Side-chain chemistry of a minibinder against a bacterial nitroreductase

How can a binder suit a surface where charged and oily side chains lie close together? Covering hydrocarbon is generally rewarded, while burying a charge without a partner is costly. This site on a nitroreductase family protein from Gammaproteobacteria poses that problem to a 92-residue minibinder. Every structure and outcome here is computed, and none is measured.

Target: MTRITDFIRFAFFSQKITESEYCIFEDERYFLPSTIDKVEKIIEESTLENINKNLFNRYSSRQLKNKTPTINDAKKILNASYGFLTKSNRTIPSAGGYYPLKLFLCKIENGNIINIYEYCPQKSDILFLYSLNQPLKETMDVHHVDFKSVSWMILWSCRLTAIASRYGSKSYRFVCIEVGHSAQMAILECLSLGFESITIGGLNELFIRESILKSGRRNLPQYAMLF

Starting binder: SDDDFTPEEIGEIFIGLIEDSEGEAEKKLQAIKDSGEGVEEDMKEAIEEVGNDLDIIAFYLRQAKKDGKLEDEVFEEGMEKIRKLRKKLDSQ

Here is the predicted structure of the unmutated complex.
Amino acid sequence: MTRITDFIRFAFFSQKITESEYCIFEDERYFLPSTIDKVEKIIEESTLENINKNLFNRYSSRQLKNKTPTINDAKKILNASYGFLTKSNRTIPSAGGYYPLKLFLCKIENGNIINIYEYCPQKSDILFLYSLNQPLKETMDVHHVDFKSVSWMILWSCRLTAIASRYGSKSYRFVCIEVGHSAQMAILECLSLGFESITIGGLNELFIRESILKSGRRNLPQYAMLF
Amino acid sequence: SDDDFTPEEIGEIFIGLIEDSEGEAEKKLQAIKDSGEGVEEDMKEAIEEVGNDLDIIAFYLRQAKKDGKLEDEVFEEGMEKIRKLRKKLDSQ
Repeated sequence: MTRITDFIRFAFFSQKITESEYCIFEDERYFLPSTIDKVEKIIEESTLENINKNLFNRYSSRQLKNKTPTINDAKKILNASYGFLTKSNRTIPSAGGYYPLKLFLCKIENGNIINIYEYCPQKSDILFLYSLNQPLKETMDVHHVDFKSVSWMILWSCRLTAIASRYGSKSYRFVCIEVGHSAQMAILECLSLGFESITIGGLNELFIRESILKSGRRNLPQYAMLF
Repeated sequence: SDDDFTPEEIGEIFIGLIEDSEGEAEKKLQAIKDSGEGVEEDMKEAIEEVGNDLDIIAFYLRQAKKDGKLEDEVFEEGMEKIRKLRKKLDSQ
């Protein structure tokens, strides 16, 4: 088998899903556990106002801050990217309303990842997980990035169980679309706060799983934003 | 190369997922305890999340066995590991 054969096979698998493959599970609790009565805090109204300003600023003018993004800036970006607008509505759509992504925030100092947090959308907040000492440049294909100038990284990941839970092989396509929605909101909020960002799809997934997330195959890295 | 996973590879993937779920749960539960606020409710929510994931893994183990892609011994090992992890989590 060649890599071209693998690509063709993957593309056709994503097209072959029949209606009978859409509902692998019959027990709805496995599909919607995160959308129920657990929402404790929705995003702040100022985040919604910033989203509107971001659209305008992309087309008219921009002002860049002379300051490093704080952890509170990072929280605002995360809230815009995957948070709750209301007790039942998110900032972005998700196929079937499942929201299978796990977002992580990494603090960067001098080109090294030193702390990792889990984003908790139901709380509009982050949970500190553990400290690290890992080179940021090892998480991705290195090219034109000044890693020492980076303060934060957002990692989009997806749980393996969630990928196959509802839509079979088409789950991967829907995850990619959802990451795109979320990352665009993160970019817009980052810009509205006065910070530059760069998104990276060429990740070193094994290094991230083993050395950063330390969750093996459970959380599959999809995308990153540096700011 | 072989495009399909062997029964041994399928077993390793699912056994690994159960073990990874345990490791991640332990780290998250410890982080919640260290946070010092809302610990009891946050612990309950984290345990429930892992439990739901283990139910999904159990479903896929049953599917793989039903499809003839998983040996009976590996299936029983996976289900026993899930049972033990569930019991450990419930004792939190």

All mutations are in the binder. Each mutant is built from and compared with the reference, the best design so far.

Q: What do L17M and D55K do? Leu17 in helix 1 rests against target Arg217, and Asp55 in helix 2 hydrogen-bonds to target Tyr30.

A: The predicted effect is neutral, so the reference stays. Met17 meets target Thr161, while Lys55 only grazes Tyr30. Binder Tyr60 gains a hydrogen bond to the Thr161 backbone, so gains may offset losses.

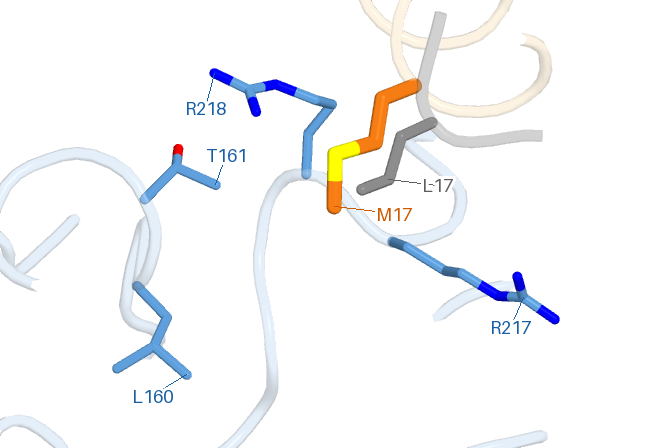
L17M near target Thr161 and Arg217, with the old side chain gray, the new one orange and target residues blue. Here and below, any dashes link polar atoms that lie close in one sampled model; the text follows the consensus of the predictions, so the two can differ.

Q: What about S21D with D53Y? Ser21 in helix 1 hydrogen-bonds to target Arg218, and Asp53 in helix 2 forms salt bridges with target Arg159 and Arg218.

A: This mutant is predicted to bind far worse and has no reliable placement. Removing the arginines' acidic partner is a plausible cause, though S21D may contribute.

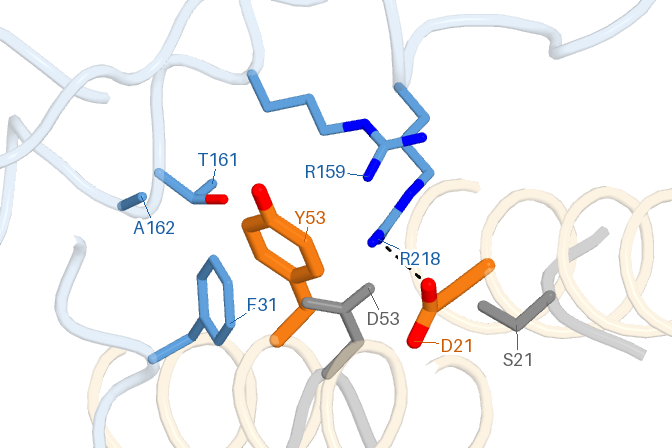
S21D and D53Y near target Arg159 and Arg218.

Q: Binder Asp42 and Glu45, in helix 2, pair with target Lys123 but lie near target Glu40. How do D42E and E45K fare?

A: They are computed to be strongly unfavorable, leaving the binding geometry uncertain. Lys45 could suit Glu40, but repulsion from Lys123 may matter more.

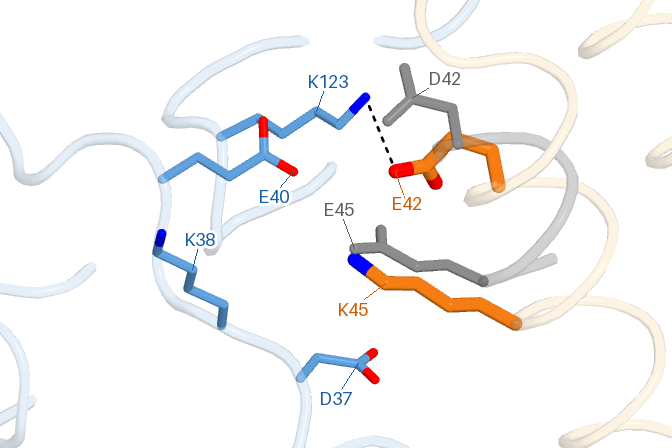
D42E and E45K near target Glu40 and Lys123.

Q: What follows from L17F and E24K? Leu17 touches target Arg217. Glu24, also in helix 1, pairs with target Arg218 and hydrogen-bonds to target Asn219.

A: The predicted effect is sharply negative, with no dependable contacts to inspect. A positive charge beside Arg218 is the likelier culprit.

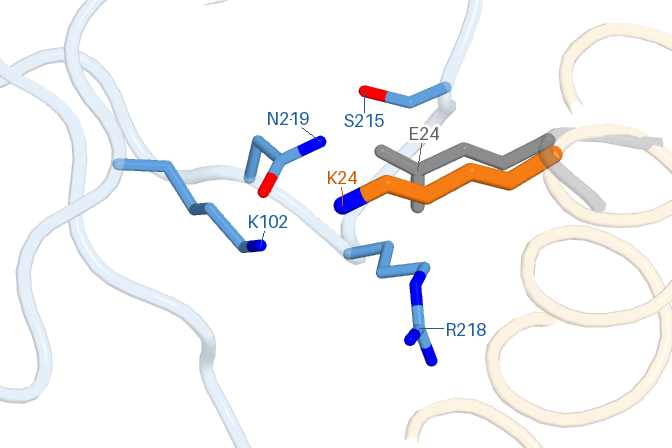
E24K laid onto the reference pose, near target Arg218 and Asn219.

Q: Binder Asp20 in helix 1 lies against target Ser215 and Gly216 and hydrogen-bonds to the backbone of target Arg217, the residue Leu17 touches. What do L17Q and D20E do?

A: They are expected to hurt badly, and no clear binding mode emerges. Glutamate keeps the charge but may be too long for this loop, while glutamine makes a nonpolar contact polar.

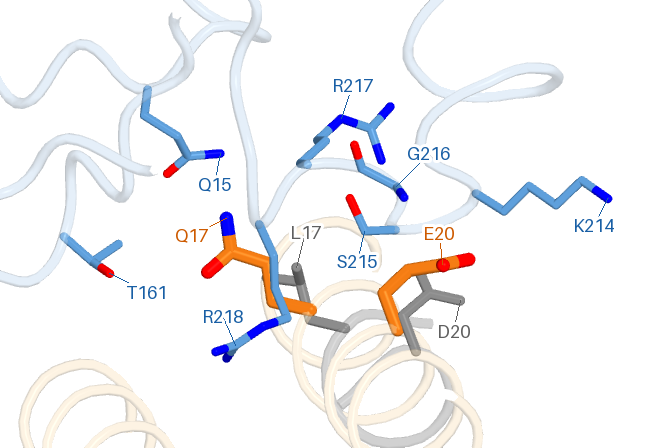
L17Q and D20E near target Ser215, Gly216 and Arg217.

Q: Suppose D20E comes with S21N instead, changing the residues that hydrogen-bond to target Arg217 and Arg218?

A: Predicted binding is again far worse, with the placement unresolved. The shared mutation casts suspicion on Glu20, although neither mutant isolates it.

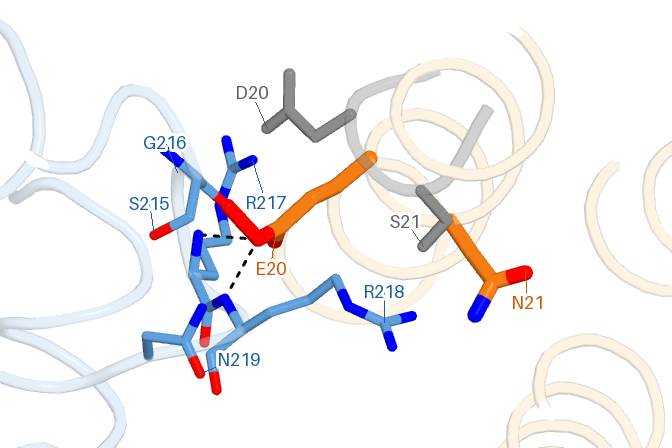
D20E and S21N near target Gly216, Arg217 and Arg218.

Q: How do F14L and E24Y compare? Phe14 in helix 1 has no consistent target contact, while Glu24 engages target Ser215, Arg218 and Asn219.

A: The pair is computed to be favorable and becomes the reference. Tyr24 lies against Ser215 and Arg218 and hydrogen-bonds to target Glu118, while binder Glu49 picks up a salt bridge to Arg218. The ring may therefore add reach while another acid balances the arginine. Leu14 makes no lasting contact, but an indirect contribution is possible.

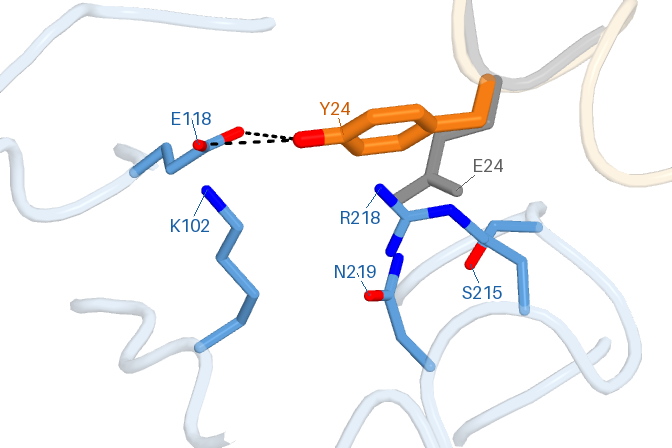
E24Y near target Glu118, Ser215 and Arg218, with the old binder laid onto the new pose.

Q: Further along helix 1, Lys28 pairs with target Glu118 near target Lys102, and Ala31 touches target Leu127 and Leu129. What do K28I and A31M bring?

A: A large negative effect is predicted, without a trustworthy structure. Isoleucine cannot keep the salt bridge, and methionine may crowd the leucines.

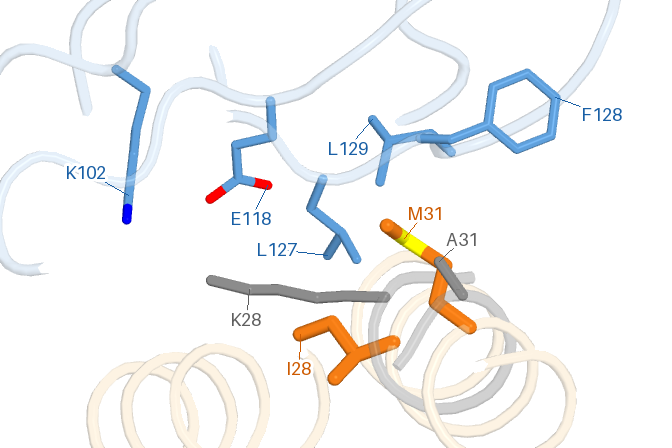
K28I and A31M laid onto the reference pose, near target Glu118, Leu127 and Leu129.

Q: What happens with I13F and F59K? Ile13 in helix 1 contacts target Arg9 and Phe13, and Phe59 in helix 2 contacts target Glu21, Ile24 and Phe25.

A: This mutant is predicted to bind better, and both mutations carry forward. The binder shifts, setting its new Phe13 among target Phe7, Ile8, Ala11, Leu160 and Arg217, and Lys59 against target Met1. Binder Asp4, Phe5 and Leu14 gain contacts with target Arg9, Thr5 and Ile4, respectively. An aromatic ring plausibly suits this largely oily patch, but either mutation could drive the shift.

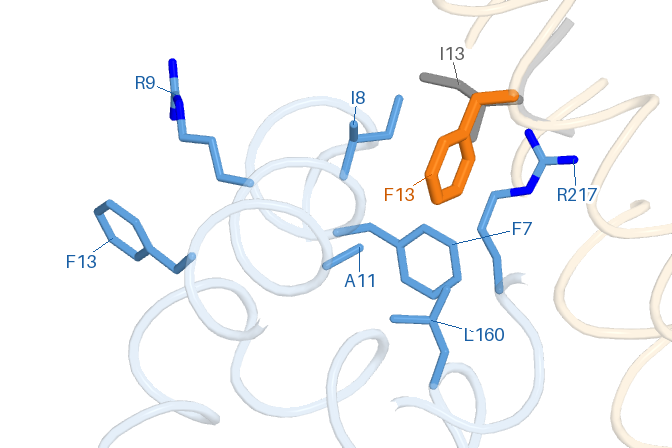
I13F near target Phe7, Ile8, Ala11 and Leu160.

Q: What of E12W and Y24Q? Glu12 in helix 1 only brushes target Arg217, whereas Tyr24 contacts target Glu118, Ser215 and Arg218.

A: They are expected to hurt. Trp12 remains peripheral. Gln24 hydrogen-bonds to target Arg218 and Asn219 but loses the Glu118 bond and the packing against Arg218, suggesting that tyrosine's interactions are worth more.

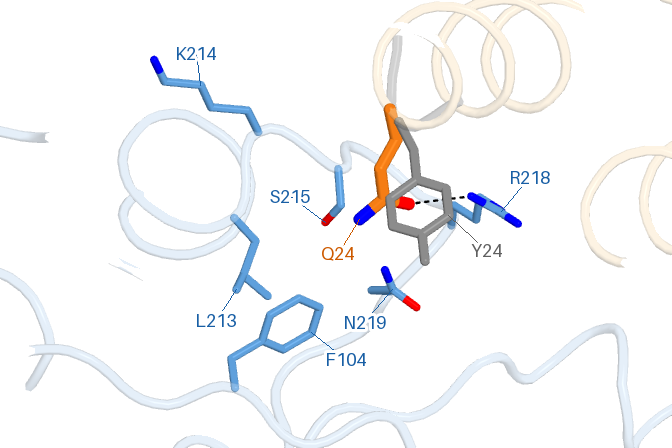
Y24Q near target Ser215, Arg218 and Asn219, with the old binder laid onto the new pose.

Q: Binder Leu17 now sits against target Phe7, Leu160 and Arg217, and Asp53 still pairs with target Arg159 and Arg218. How do L17D and D53F fare?

A: They are computed to be highly unfavorable, and the complex is poorly defined. Both look mismatched, putting a charge in an oily patch and a ring where the arginines had an acid.

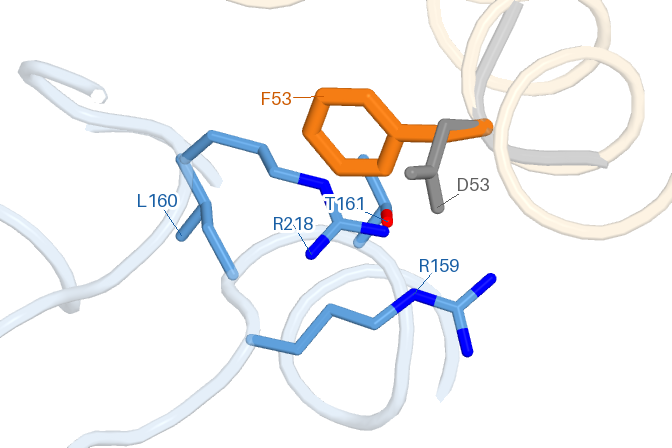
D53F laid onto the reference pose, near target Arg159 and Arg218.

Q: What results from A31M with Y60W? Ala31 touches target Leu127 and Leu129. Tyr60 in helix 2 nestles among target Met1, Ile4, Phe7 and Ser165 and hydrogen-bonds to target Thr2.

A: Much worse binding is predicted, with no convincing arrangement. Tryptophan is bulkier and lacks the hydroxyl, but A31M also appears in an earlier poor mutant, so the blame cannot be assigned.

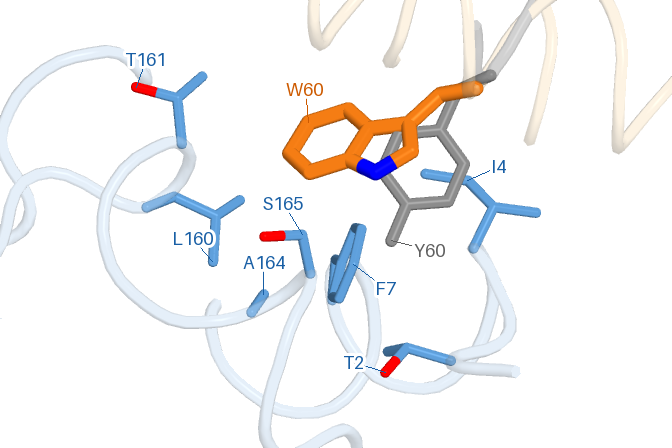
Y60W near target Thr2, Ile4, Phe7 and Ser165.

Q: In helix 1, Ser21 now scarcely reaches target Arg218, and Lys27 lies against target Tyr130 and Lys214. What do S21E and K27I do?

A: The predicted effect is positive, making this the reference. Glu21 forms a salt bridge with Arg218, and Ile27 keeps the same neighbors without placing a positive charge near Lys214. Either change could account for the gain.

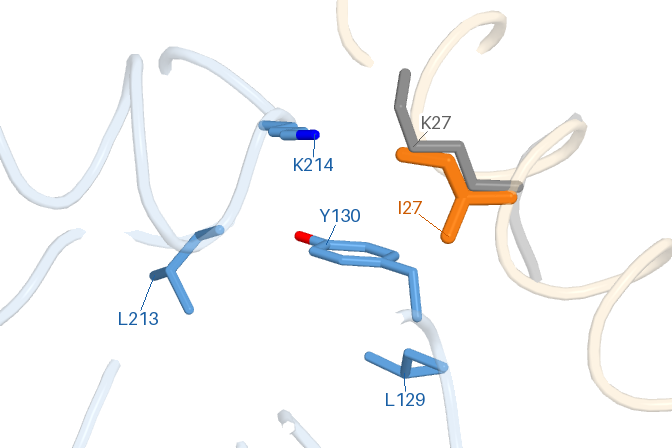
K27I near target Tyr130 and Lys214, with the old binder laid onto the new pose.

Q: Binder Tyr24 hydrogen-bonds to target Glu118, and Lys28 forms a salt bridge with it. What about Y24R and K28P?

A: They are expected to hurt severely, and the binder cannot be placed with certainty. Proline probably disrupts helix 1, while Arg24 may repel target Arg218.

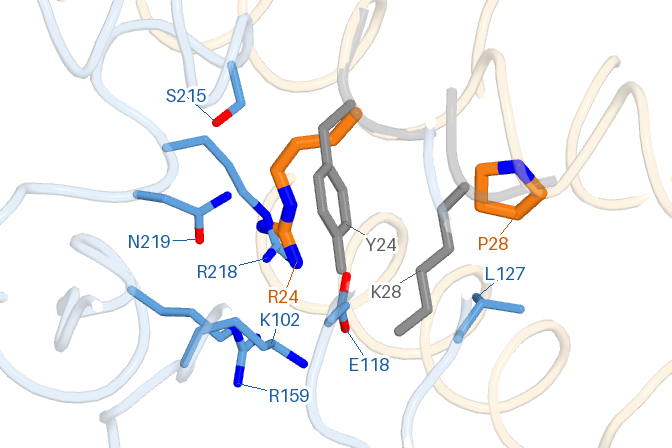
Y24R and K28P laid onto the reference pose, near target Glu118 and Arg218.

Q: How do L17F and D42W perform? Leu17 touches target Phe7, Leu160 and Arg217, and Asp42 pairs with target Lys123.

A: Predicted binding is essentially unchanged, and the reference stays. Phe17 keeps those neighbors and adds target Thr161, while Trp42 lies against target Cys120, Lys123 and Leu127. Packing may compensate for the lost salt bridge. The tolerance of Phe17 also points to E24K as the earlier problem, although the pose has since shifted.

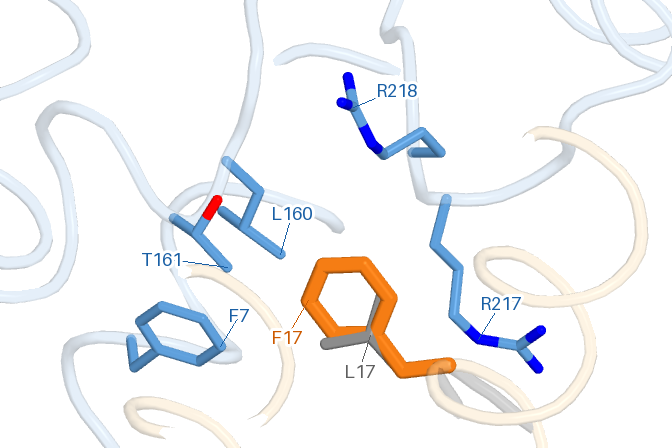
L17F near target Phe7, Leu160, Thr161 and Arg217.

Q: What do D4Q and K59T change? Asp4, in the binder's opening loop, forms a salt bridge with target Arg9, and Lys59 touches target Met1.

A: The computed effect is neutral, and neither is kept. Gln4 hydrogen-bonds to Arg9 and Thr59 still meets Met1, suggesting that neither charge is essential.

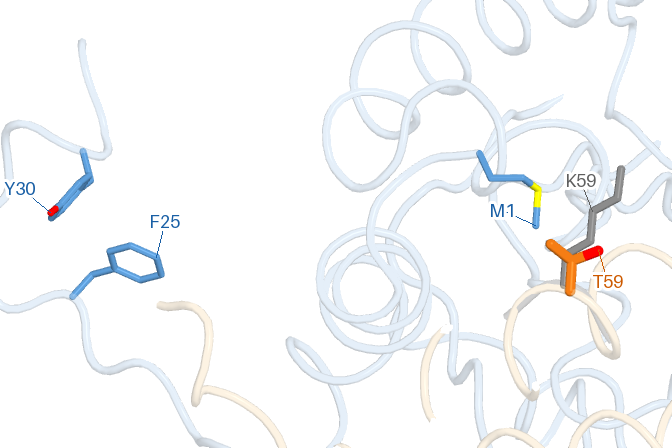
K59T with target Met1, Phe25 and Tyr30.

The best design overall carries I13F, F14L, S21E, E24Y, K27I and F59K, and is predicted to bind far better than the start.

Final binder: SDDDFTPEEIGEFLIGLIEDEEGYAEIKLQAIKDSGEGVEEDMKEAIEEVGNDLDIIAKYLRQAKKDGKLEDEVFEEGMEKIRKLRKKLDSQ

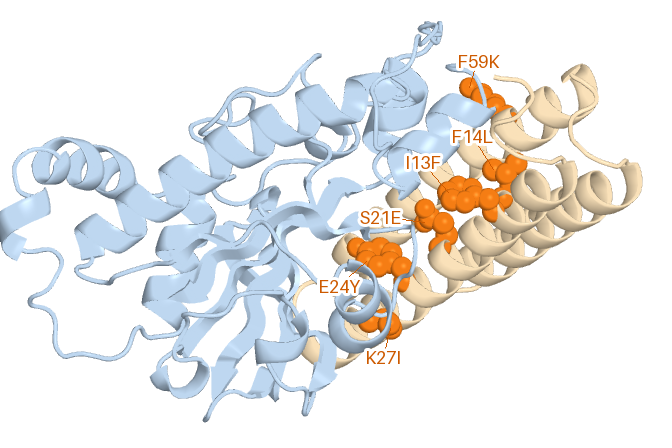
The final complex, with the target pale blue, the binder pale orange and side chains that differ from the start as orange spheres.

The predictions favor nonpolar cover for the patch around target Phe7 and Leu160, supplied by binder Phe13 and leucine or phenylalanine at 17. They favor acids at binder positions 21, 49 and 53 around target Arg218 and Arg159, tyrosine at 24 reaching target Glu118, and isoleucine at 27 beside target Tyr130. The favored binder also retains the short Asp20 against the target loop, Lys28 and Glu45 facing opposite charges, a small Ala31, and Tyr60 at the target's amino terminus. Binder positions 4, 42 and 59 appear more permissive.

Because the mutations come in pairs, these individual preferences are inferences. On the binder, the predictions argue against positive charge at 24 or 45, polar side chains at 17, aromatic rings at 53, extra bulk at 20, 31 or possibly 60, and proline within helix 1.